# Mutational analysis of a minibinder against a molluscan fibrinogen C-terminal domain-containing protein

Target, a fibrinogen C-terminal domain-containing protein from Mollusca: MLTSQGHYMLRIDMEDFENNQKYALYDNFSVGSESSDYILSVSGYSGDAGDSMAYHNGQKFSTKDKKNDKWDGECAVEFKGAWWYNACHYSNLNGLYLKGNHDSFADGVIWETWKGYFYSLKETTMIHDDPESLDR

Starting binder: LKDFKITLNLPGVIMIITRKGGKLTLTLTTYYDDDYDYYDYYDEDVIKKRQNFFKLFLKLIKQ

A model of the two together, with the target as the first chain:
Amino acid sequence: MLTSQGHYMLRIDMEDFENNQKYALYDNFSVGSESSDYILSVSGYSGDAGDSMAYHNGQKFSTKDKKNDKWDGECAVEFKGAWWYNACHYSNLNGLYLKGNHDSFADGVIWETWKGYFYSLKETTMIHDDPESLDR
Amino acid sequence: LKDFKITLNLPGVIMIITRKGGKLTLTLTTYYDDDYDYYDYYDEDVIKKRQNFFKLFLKLIKQ
């Protein structure tokens, strides 16, 4: 009965500007409804990029137009992104495209556990593997 | 649901959502950034379009 629910995994492939590639894989991934502000559930990390999503587990999605983070300021405004901000982030894949090294703090396309807060990635791919999206 | 591919071309970035073979993917690739200055990255209309495109990806996950 419970096994008839979709099993959701999330894979994130990342590439820097020196043709190095790393990934993160999460065995359990889901987002809530729009009315829940897409609350994030993520666990079961493996990969070689380090786990920059665990800090965001359980957080609602925040944008400049809707504050759902845990900071007195506004993470989405400060870090120029849209993400499941806490106070604020270890990942920021919707940040500014600052083309590798940058002097500004943490507002690029960030995966902190791999390249730190001052490096904006070249390419990212989020892959949602949903058995329910196969043939019906 | 049917397979599809949706592409958003913005200054300095291409975003692509693809549904195919039981997978939903979002790819973000920077391009042509030799010609863009720092202020192009702070254009609020461009930022809003990127954020709305990412929210579309989230809505599709829920389907």
């Amino acid at each position: 009965m419970l096994t008839s629910q979709g099993h959701y995994m999330l894979r994130i492939d990342m590439e820097d500007f020196e043709n190095n590639q790393k990934y993160a894989l999460y065995d359990n991934f889901s987002v809530g409804s729009e009315s829940s502000d897409y609350i994030l559930s993520v666990s079961g990390y493996s990969g070689d990029a380090g786990d920059s999503m665990a800090y965001h587990n359980g957080q609602k999605f925040s944008t400049k137009d809707k504050k759902n983070d845990k900071w007195d300021g506004e993470c989405a405004v400060e870090f120029k992104g849209a993400w499941w901000y806490n106070a604020c982030h270890y990942s920021n894949l919707n940040g500014l495209y600052l083309k590798g090294n940058h002097d500004s703090f943490a507002d690029g396309v960030i995966w902190e556990t791999w390249k730190g807060y001052f490096y904006s990635l070249k390419e990212t791919t989020m892959i949602h593997d949903d058995p329910e999206s196969l043939d019906r | 649901l049917k397979d599809f591919k949706i592409t958003l071309n913005l200054p300095g970035v291409i975003m692509i959502i693809t549904r195919k073979g039981g997978k939903l993917t979002l790819t973000l690739t920077t391009y042509y950034d030799d010609d863009y200055d720092y202020y192009d990255y702070y254009d609020e209309d461009v930022i809003k379009k990127r954020q709305n495109f990412f929210k579309l990806f989230l809505k599709l996950i829920k389907q």

All structures and effects on binding are computed, and none has been confirmed by experiment.

## L26F/T27P/Y41F

In the binder's third strand, L26 pairs backbone to backbone with target M126, while T27 hydrogen-bonds to target T125 and touches E123. Loop residue Y41 rests against target Y97 and L98. The three mutations seem to hurt predicted binding severely, and no reliable pose emerges. Proline is a plausible cause, since it lacks a backbone NH and fits poorly mid-strand, but its effect is not isolated.

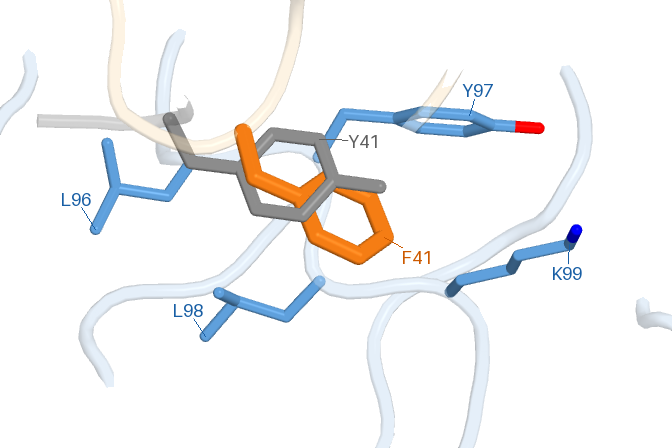
Binder mutation Y41F near target L96, Y97, L98 and K99, with the old side chain gray, the new one orange and target residues blue. Only one of the repeated predictions is pictured each time, with dashes for its possible hydrogen bonds; the text goes by what most predictions agree on, which may be fewer bonds.

## L28M/R50K

Binder strand residue L28 lies against target Y97 and pairs with the T124 backbone. R50, in the binder's helix, also touches Y97 and hydrogen-bonds to the target G95 backbone. The double substitution enhances predicted affinity, and this variant becomes the parent sequence. M28 keeps the pairing and reaches target L93, while K50 adds a hydrogen bond to the target N94 backbone. Flexible methionine and the compact lysine amine may both fit these loops better.

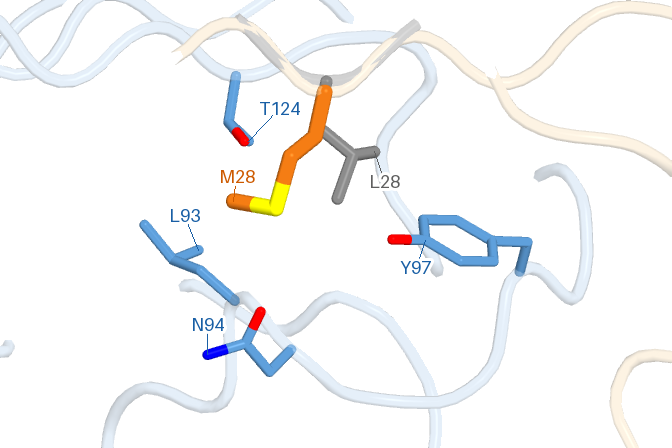
Binder mutation L28M near target L93, N94, Y97 and T124.

## Y41F/Q51M

Binder Y41 now only grazes target L96 and Y97, and helix residue Q51 sits against target T63 and A82. Grafting both mutations onto the parent sequence loosens its predicted grip. F41 meets Y97 and M51 keeps the same neighbors, but the pose moves: binder L24 pairs with target D130 instead of H128, and binder L26 loses target M126. The slipped pairing may account for the decline, although the local contacts do not explain the slip.

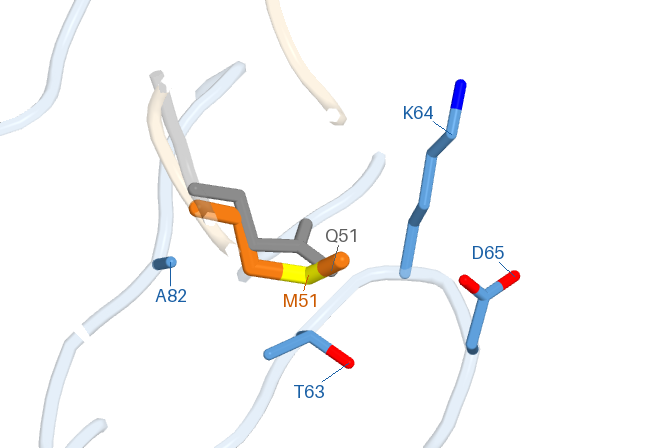
Binder mutation Q51M near target T63, K64, D65 and A82.

## K23M/Y42F

Binder strand residue K23 forms a salt bridge with target D129, and loop residue Y42 leans on target L96. After these mutations, predicted affinity is about the same, and the parent sequence is kept. M23 lies against target I127, and F42 still touches L96. The salt bridge and the tyrosine hydroxyl both appear dispensable.

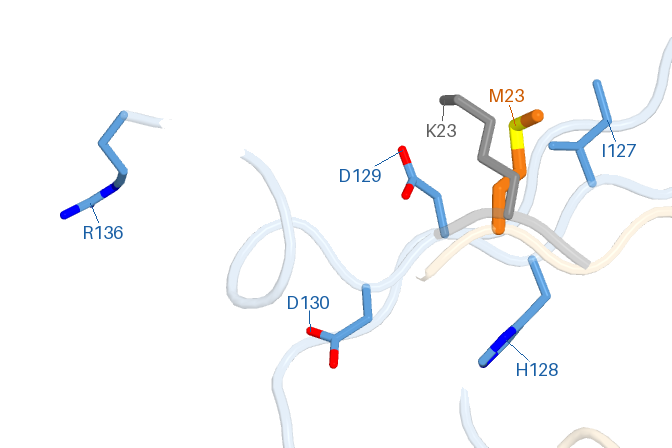
Binder mutation K23M near target I127, H128, D129 and D130.

## E44D/F54L/L58R

All three positions lie in the binder's helix. E44 forms a salt bridge with target K64, F54 nestles among target F61, W83, W84, N94 and M126, and L58 meets target Y38, F61 and W84. Carrying these mutations, the binder is predicted to interact far more weakly than the parent sequence, with no credible pose. Removing a ring and placing a charge on this largely aromatic patch probably disrupts packing, though the shorter D44 may also contribute.

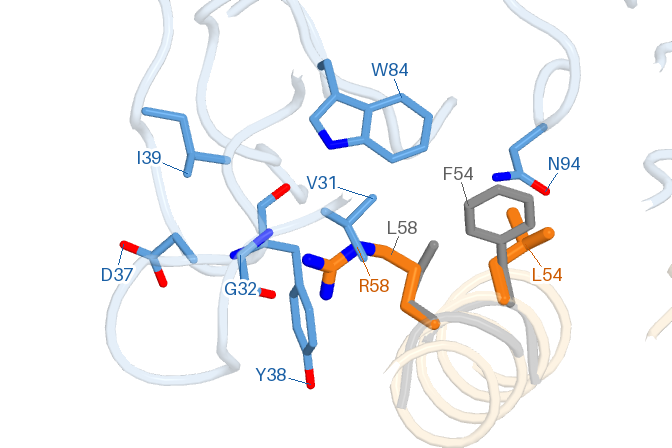
Binder mutations L58R and F54L, laid onto the pose of the parent sequence, near target V31, Y38, W84 and N94.

## G22H/M28L

Binder loop residue G22 pairs with the target D130 backbone, while M28 touches target L93 and pairs with T124. With both mutations applied, modelled binding is presumably maintained, and neither is carried forward. H22 rests against D130 without the backbone bond, and L28 returns to target Y97. This reversion hints that K50 supplied more of the earlier gain, unless H22 masks a loss.

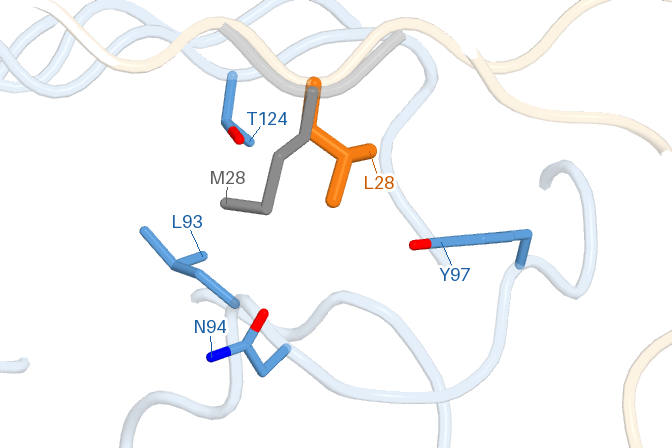
Binder mutation M28L near target L93, N94, Y97 and T124.

## Y32D/K62Q

Binder loop residue Y32 lies against target K99. At the end of the helix, K62 touches target V31 and G32 and hydrogen-bonds to the V31 backbone. The mutations seem not to matter for predicted binding, so the parent sequence stays. D32 forms a salt bridge with K99, while Q62 bonds to the G32 backbone and meets target S33 and Y38. These probably exposed sites appear to trade one polar arrangement for another with little net effect.

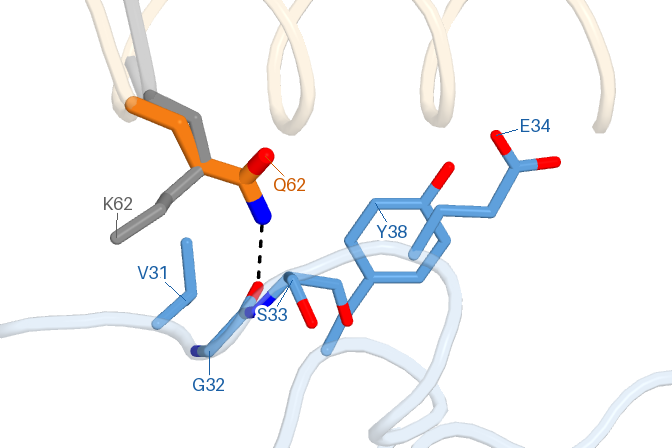
Binder mutation K62Q near target V31, G32, S33 and Y38.

## V13T/T30P/Y42R

V13, in the binder's second strand, touches target Y97. T30 ends the third strand, contacting target F17, Y97 and K122 and hydrogen-bonding to the K122 backbone, while Y42 rests on target L96. The triple substitution enhances predicted affinity and gives a new parent sequence.

T13 still touches Y97, and P30 keeps only its packing against K122. R42 retains L96 while gaining a hydrogen bond to target S104 and a salt bridge with D107. Binder M28 moves from target L93 to Y97 and V109, and binder Y36 bonds to the target K99 backbone. Arginine's reach and the repacking of M28 may outweigh the bonds lost at position 30, but no single mutation can be credited.

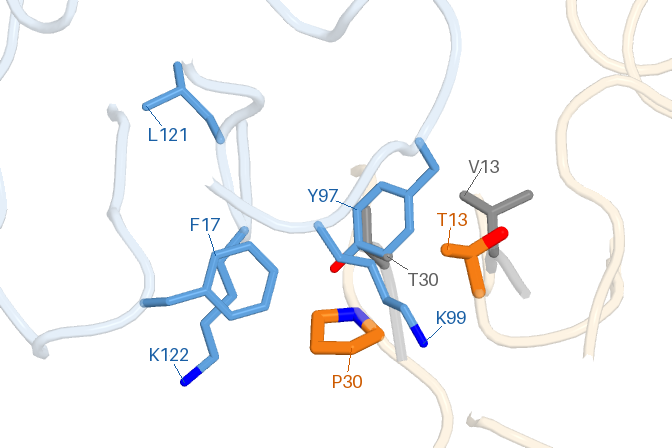
Binder mutations T30P and V13T near target F17, Y97, K99 and K122.

## P30E/Y36F

Binder P30 sits against target K122, and loop residue Y36 touches target K99 and bonds to its backbone. Introducing both mutations into the parent sequence loosens its predicted hold. E30 restores pairing with K122 and bonds to the backbone of target L98 and K99, whereas F36 has no lasting contact. Binder M28 leaves target Y97 and V109 for L93, and binder R42 loses target S104. The added hydrogen bonds apparently do not make up for this rearrangement.

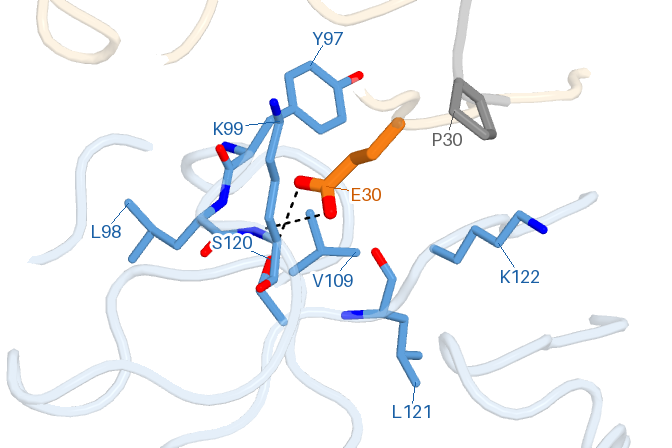
Binder mutation P30E near target Y97, L98, K99 and K122.

## K23R/Y31N

Binder K23 now lies against target I127 and D129, while loop residue Y31 has no persistent partner. After these mutations, computed affinity is essentially unchanged, and the parent sequence is retained. R23 forms a salt bridge with D129, and N31 stays unengaged. Binder Y36 loses target K99 without evident cost, suggesting that this contact is secondary.

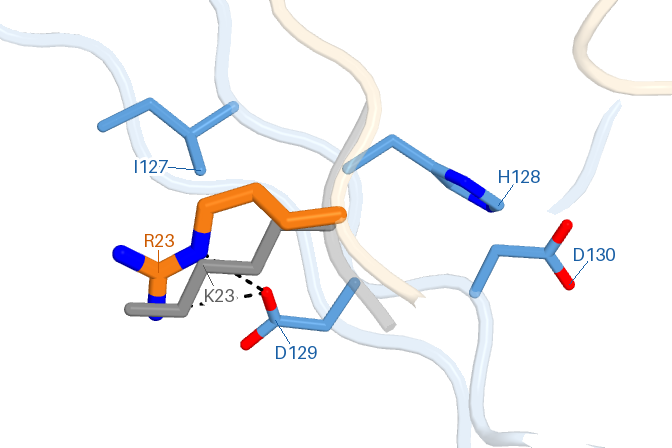
Binder mutation K23R near target I127, H128, D129 and D130.

## K23R/T29G

K23 again starts against target I127 and D129, and binder strand residue T29 touches and hydrogen-bonds to target E123. Carrying both mutations, the binder forms a predicted interaction that roughly matches that of the parent sequence, which stays in place. R23 bridges to D129, G29 only brushes the target, and binder T27 picks up contact with E123. The T29 side chain appears nonessential, although these gains could offset its loss.

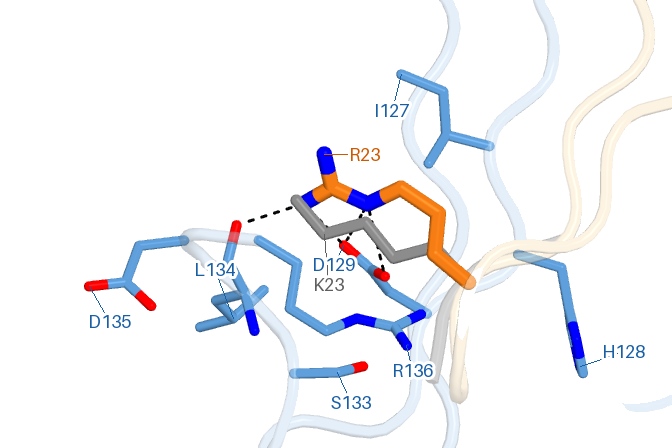
Binder mutation K23R near target I127, H128, D129 and R136.

## L24M/Y41H/K55E

Binder strand residue L24 pairs with the target H128 backbone, Y41 touches target Y97 and K99, and helix residue K55 skims target F61 and T63. With these mutations applied, predicted binding is maintained, and none is adopted. M24 and H41 keep the same contacts, and E55 remains marginal. Backbone pairing can survive a conservative side-chain exchange, and position 55 is probably too loosely engaged for its charge to matter.

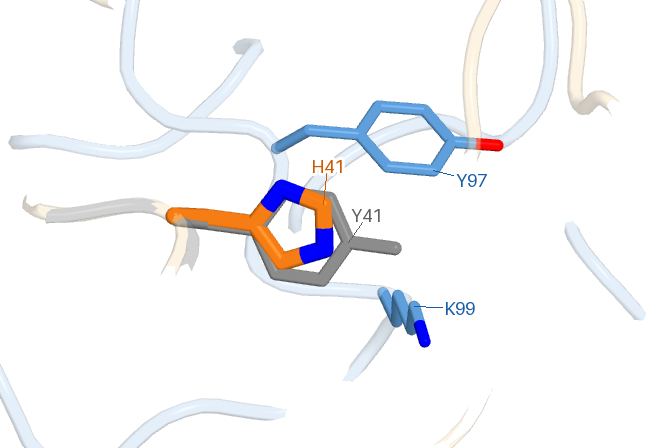
Binder mutation Y41H near target Y97 and K99.

## P30Q/R42K

Binder P30 contacts target K122, while R42 engages target L96, S104 and D107. The mutations seem to hurt predicted binding, and the parent sequence stands. Q30 hydrogen-bonds to target S120 and the backbone of L98, K99, L121 and K122, but K42 only grazes L96. As in the E30 variant, binder M28 retreats from target Y97 and V109 to L93. Proline may therefore favor the M28 packing, and lysine may lack the reach and hydrogen-bonding geometry of arginine.

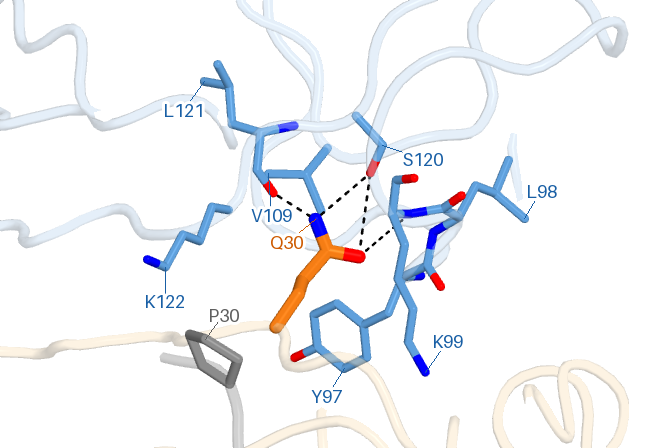
Binder mutation P30Q near target Y97, L98, K99, S120 and K122.

## L24R/T27D/I61V

Binder L24 pairs with target H128, T27 hydrogen-bonds to target T125, and helix residue I61 fits against target F29, V31 and H128. The triple substitution greatly reduces predicted affinity. V61 keeps its neighbors, but R24 and D27 disengage and the binder repositions. Binder F4 takes over the pairing with H128, and binder L26 loses target M126. The new charges probably destabilize the paired strand, especially as aspartate is a poor strand former.

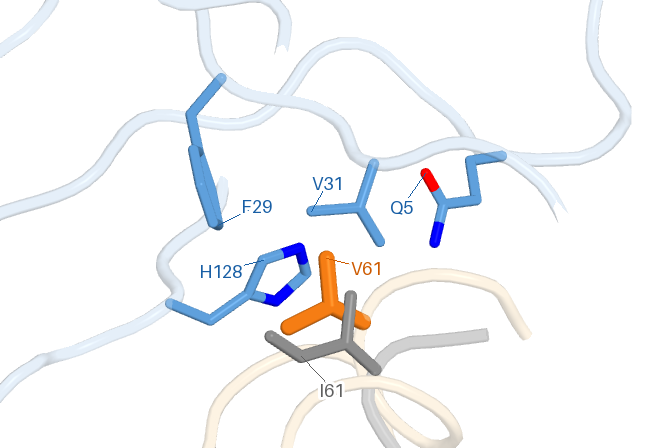
Binder mutation I61V near target Q5, F29, V31 and H128.

## K23R/Y41I

Binder K23 touches target I127 and D129, and Y41 lies against target Y97 and K99. Adding these mutations to the parent sequence leaves its predicted grip about the same, so they are not retained. R23 again bridges to D129, and I41 turns to target L98. Position 41 appears not to require an aromatic ring.

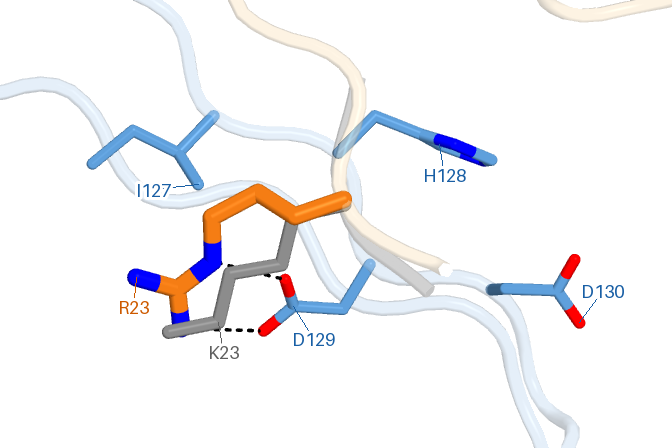
Binder mutation K23R near target I127, H128, D129 and D130.

## G21N/Y38D/Y41I

Binder loop residues G21 and Y38 have no stable target contact, while Y41 touches target Y97 and K99. After these mutations, predicted affinity is similar, and the parent sequence is kept. N21 remains free, D38 brushes target L98, and I41 rests against it. Binder K48 gains a salt bridge with target D65 without evident benefit. These loop positions are probably too peripheral to have much influence.

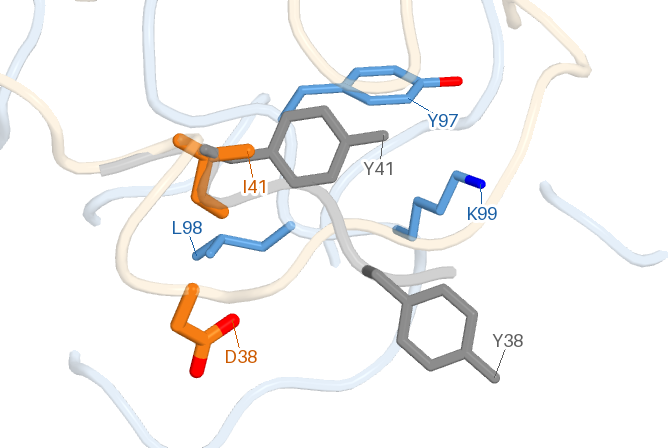
Binder mutations Y41I and Y38D near target Y97, L98 and K99.

## F57L/L58G

In the binder's helix, F57 covers target M126, and L58 contacts target Y38, F61 and W84. Carrying both mutations, the binder has a much weaker predicted interaction than the parent sequence, and no dependable pose is found. Both mutations remove nonpolar bulk, and glycine also tends to destabilize helices. Together with the L58R variant, this suggests that the helix needs large hydrophobic side chains here.

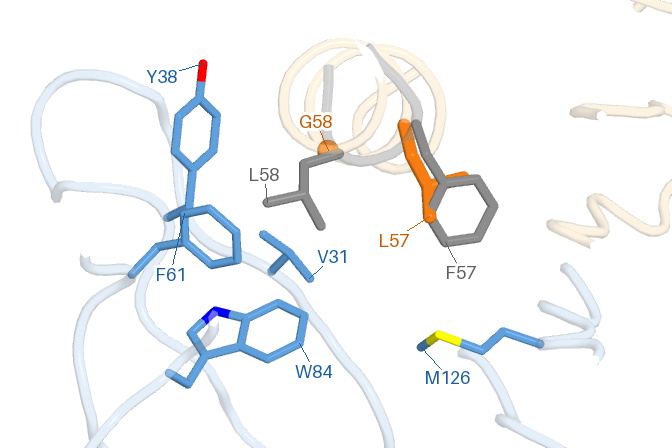
Binder mutations L58G and F57L, laid onto the pose of the parent sequence, near target V31, Y38, F61, W84 and M126.

## Final design and target preferences

The best design carries V13T/L28M/T30P/Y42R/R50K. It is predicted to bind far better than the starting binder, with a confidently modelled interface.

Final binder: LKDFKITLNLPGTIMIITRKGGKLTLTMTPYYDDDYDYYDYRDEDVIKKKQNFFKLFLKLIKQ

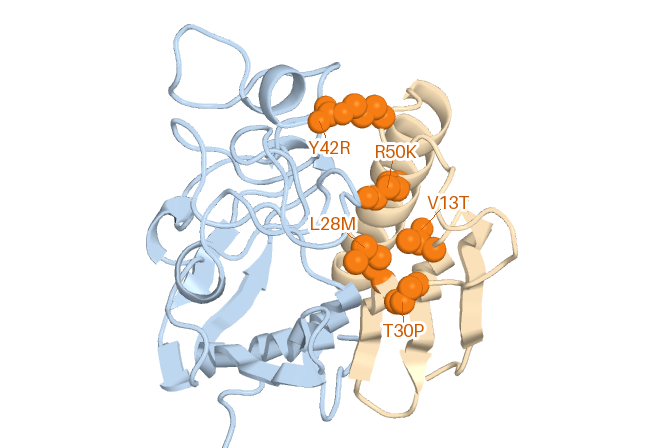
The final complex, with the target pale blue, the binder pale orange and side chains that differ from the start as orange spheres.

The predictions favor a binder that joins a paired strand to a hydrophobic helix face. Binder positions 24, 26 and 28 pair with target H128, M126 and T124, and suit nonpolar, strand-compatible residues, with threonine at 27 bonding to target T125. On the helix, large hydrophobic side chains at binder positions 54, 57 and 58 cover target Y38, F61, W83, W84 and M126, with I61 alongside.

Around the target's N94–D107 loops, the favored binder combination is lysine at 50 for the G95 backbone, arginine at 42 for S104 and D107, and proline at 30 with methionine at 28 against Y97 and V109. These preferences come from combined mutations, so individual contributions remain uncertain. Binder positions 21, 23, 31, 32, 38, 55 and 62 appear tolerant, and new salt bridges at the periphery bring no clear predicted gain.

The predictions argue against proline or charge in the middle of the paired strand, against smaller or charged residues at binder positions 54, 57 and 58, and against exchanging P30 for a long polar side chain, even one that adds hydrogen bonds.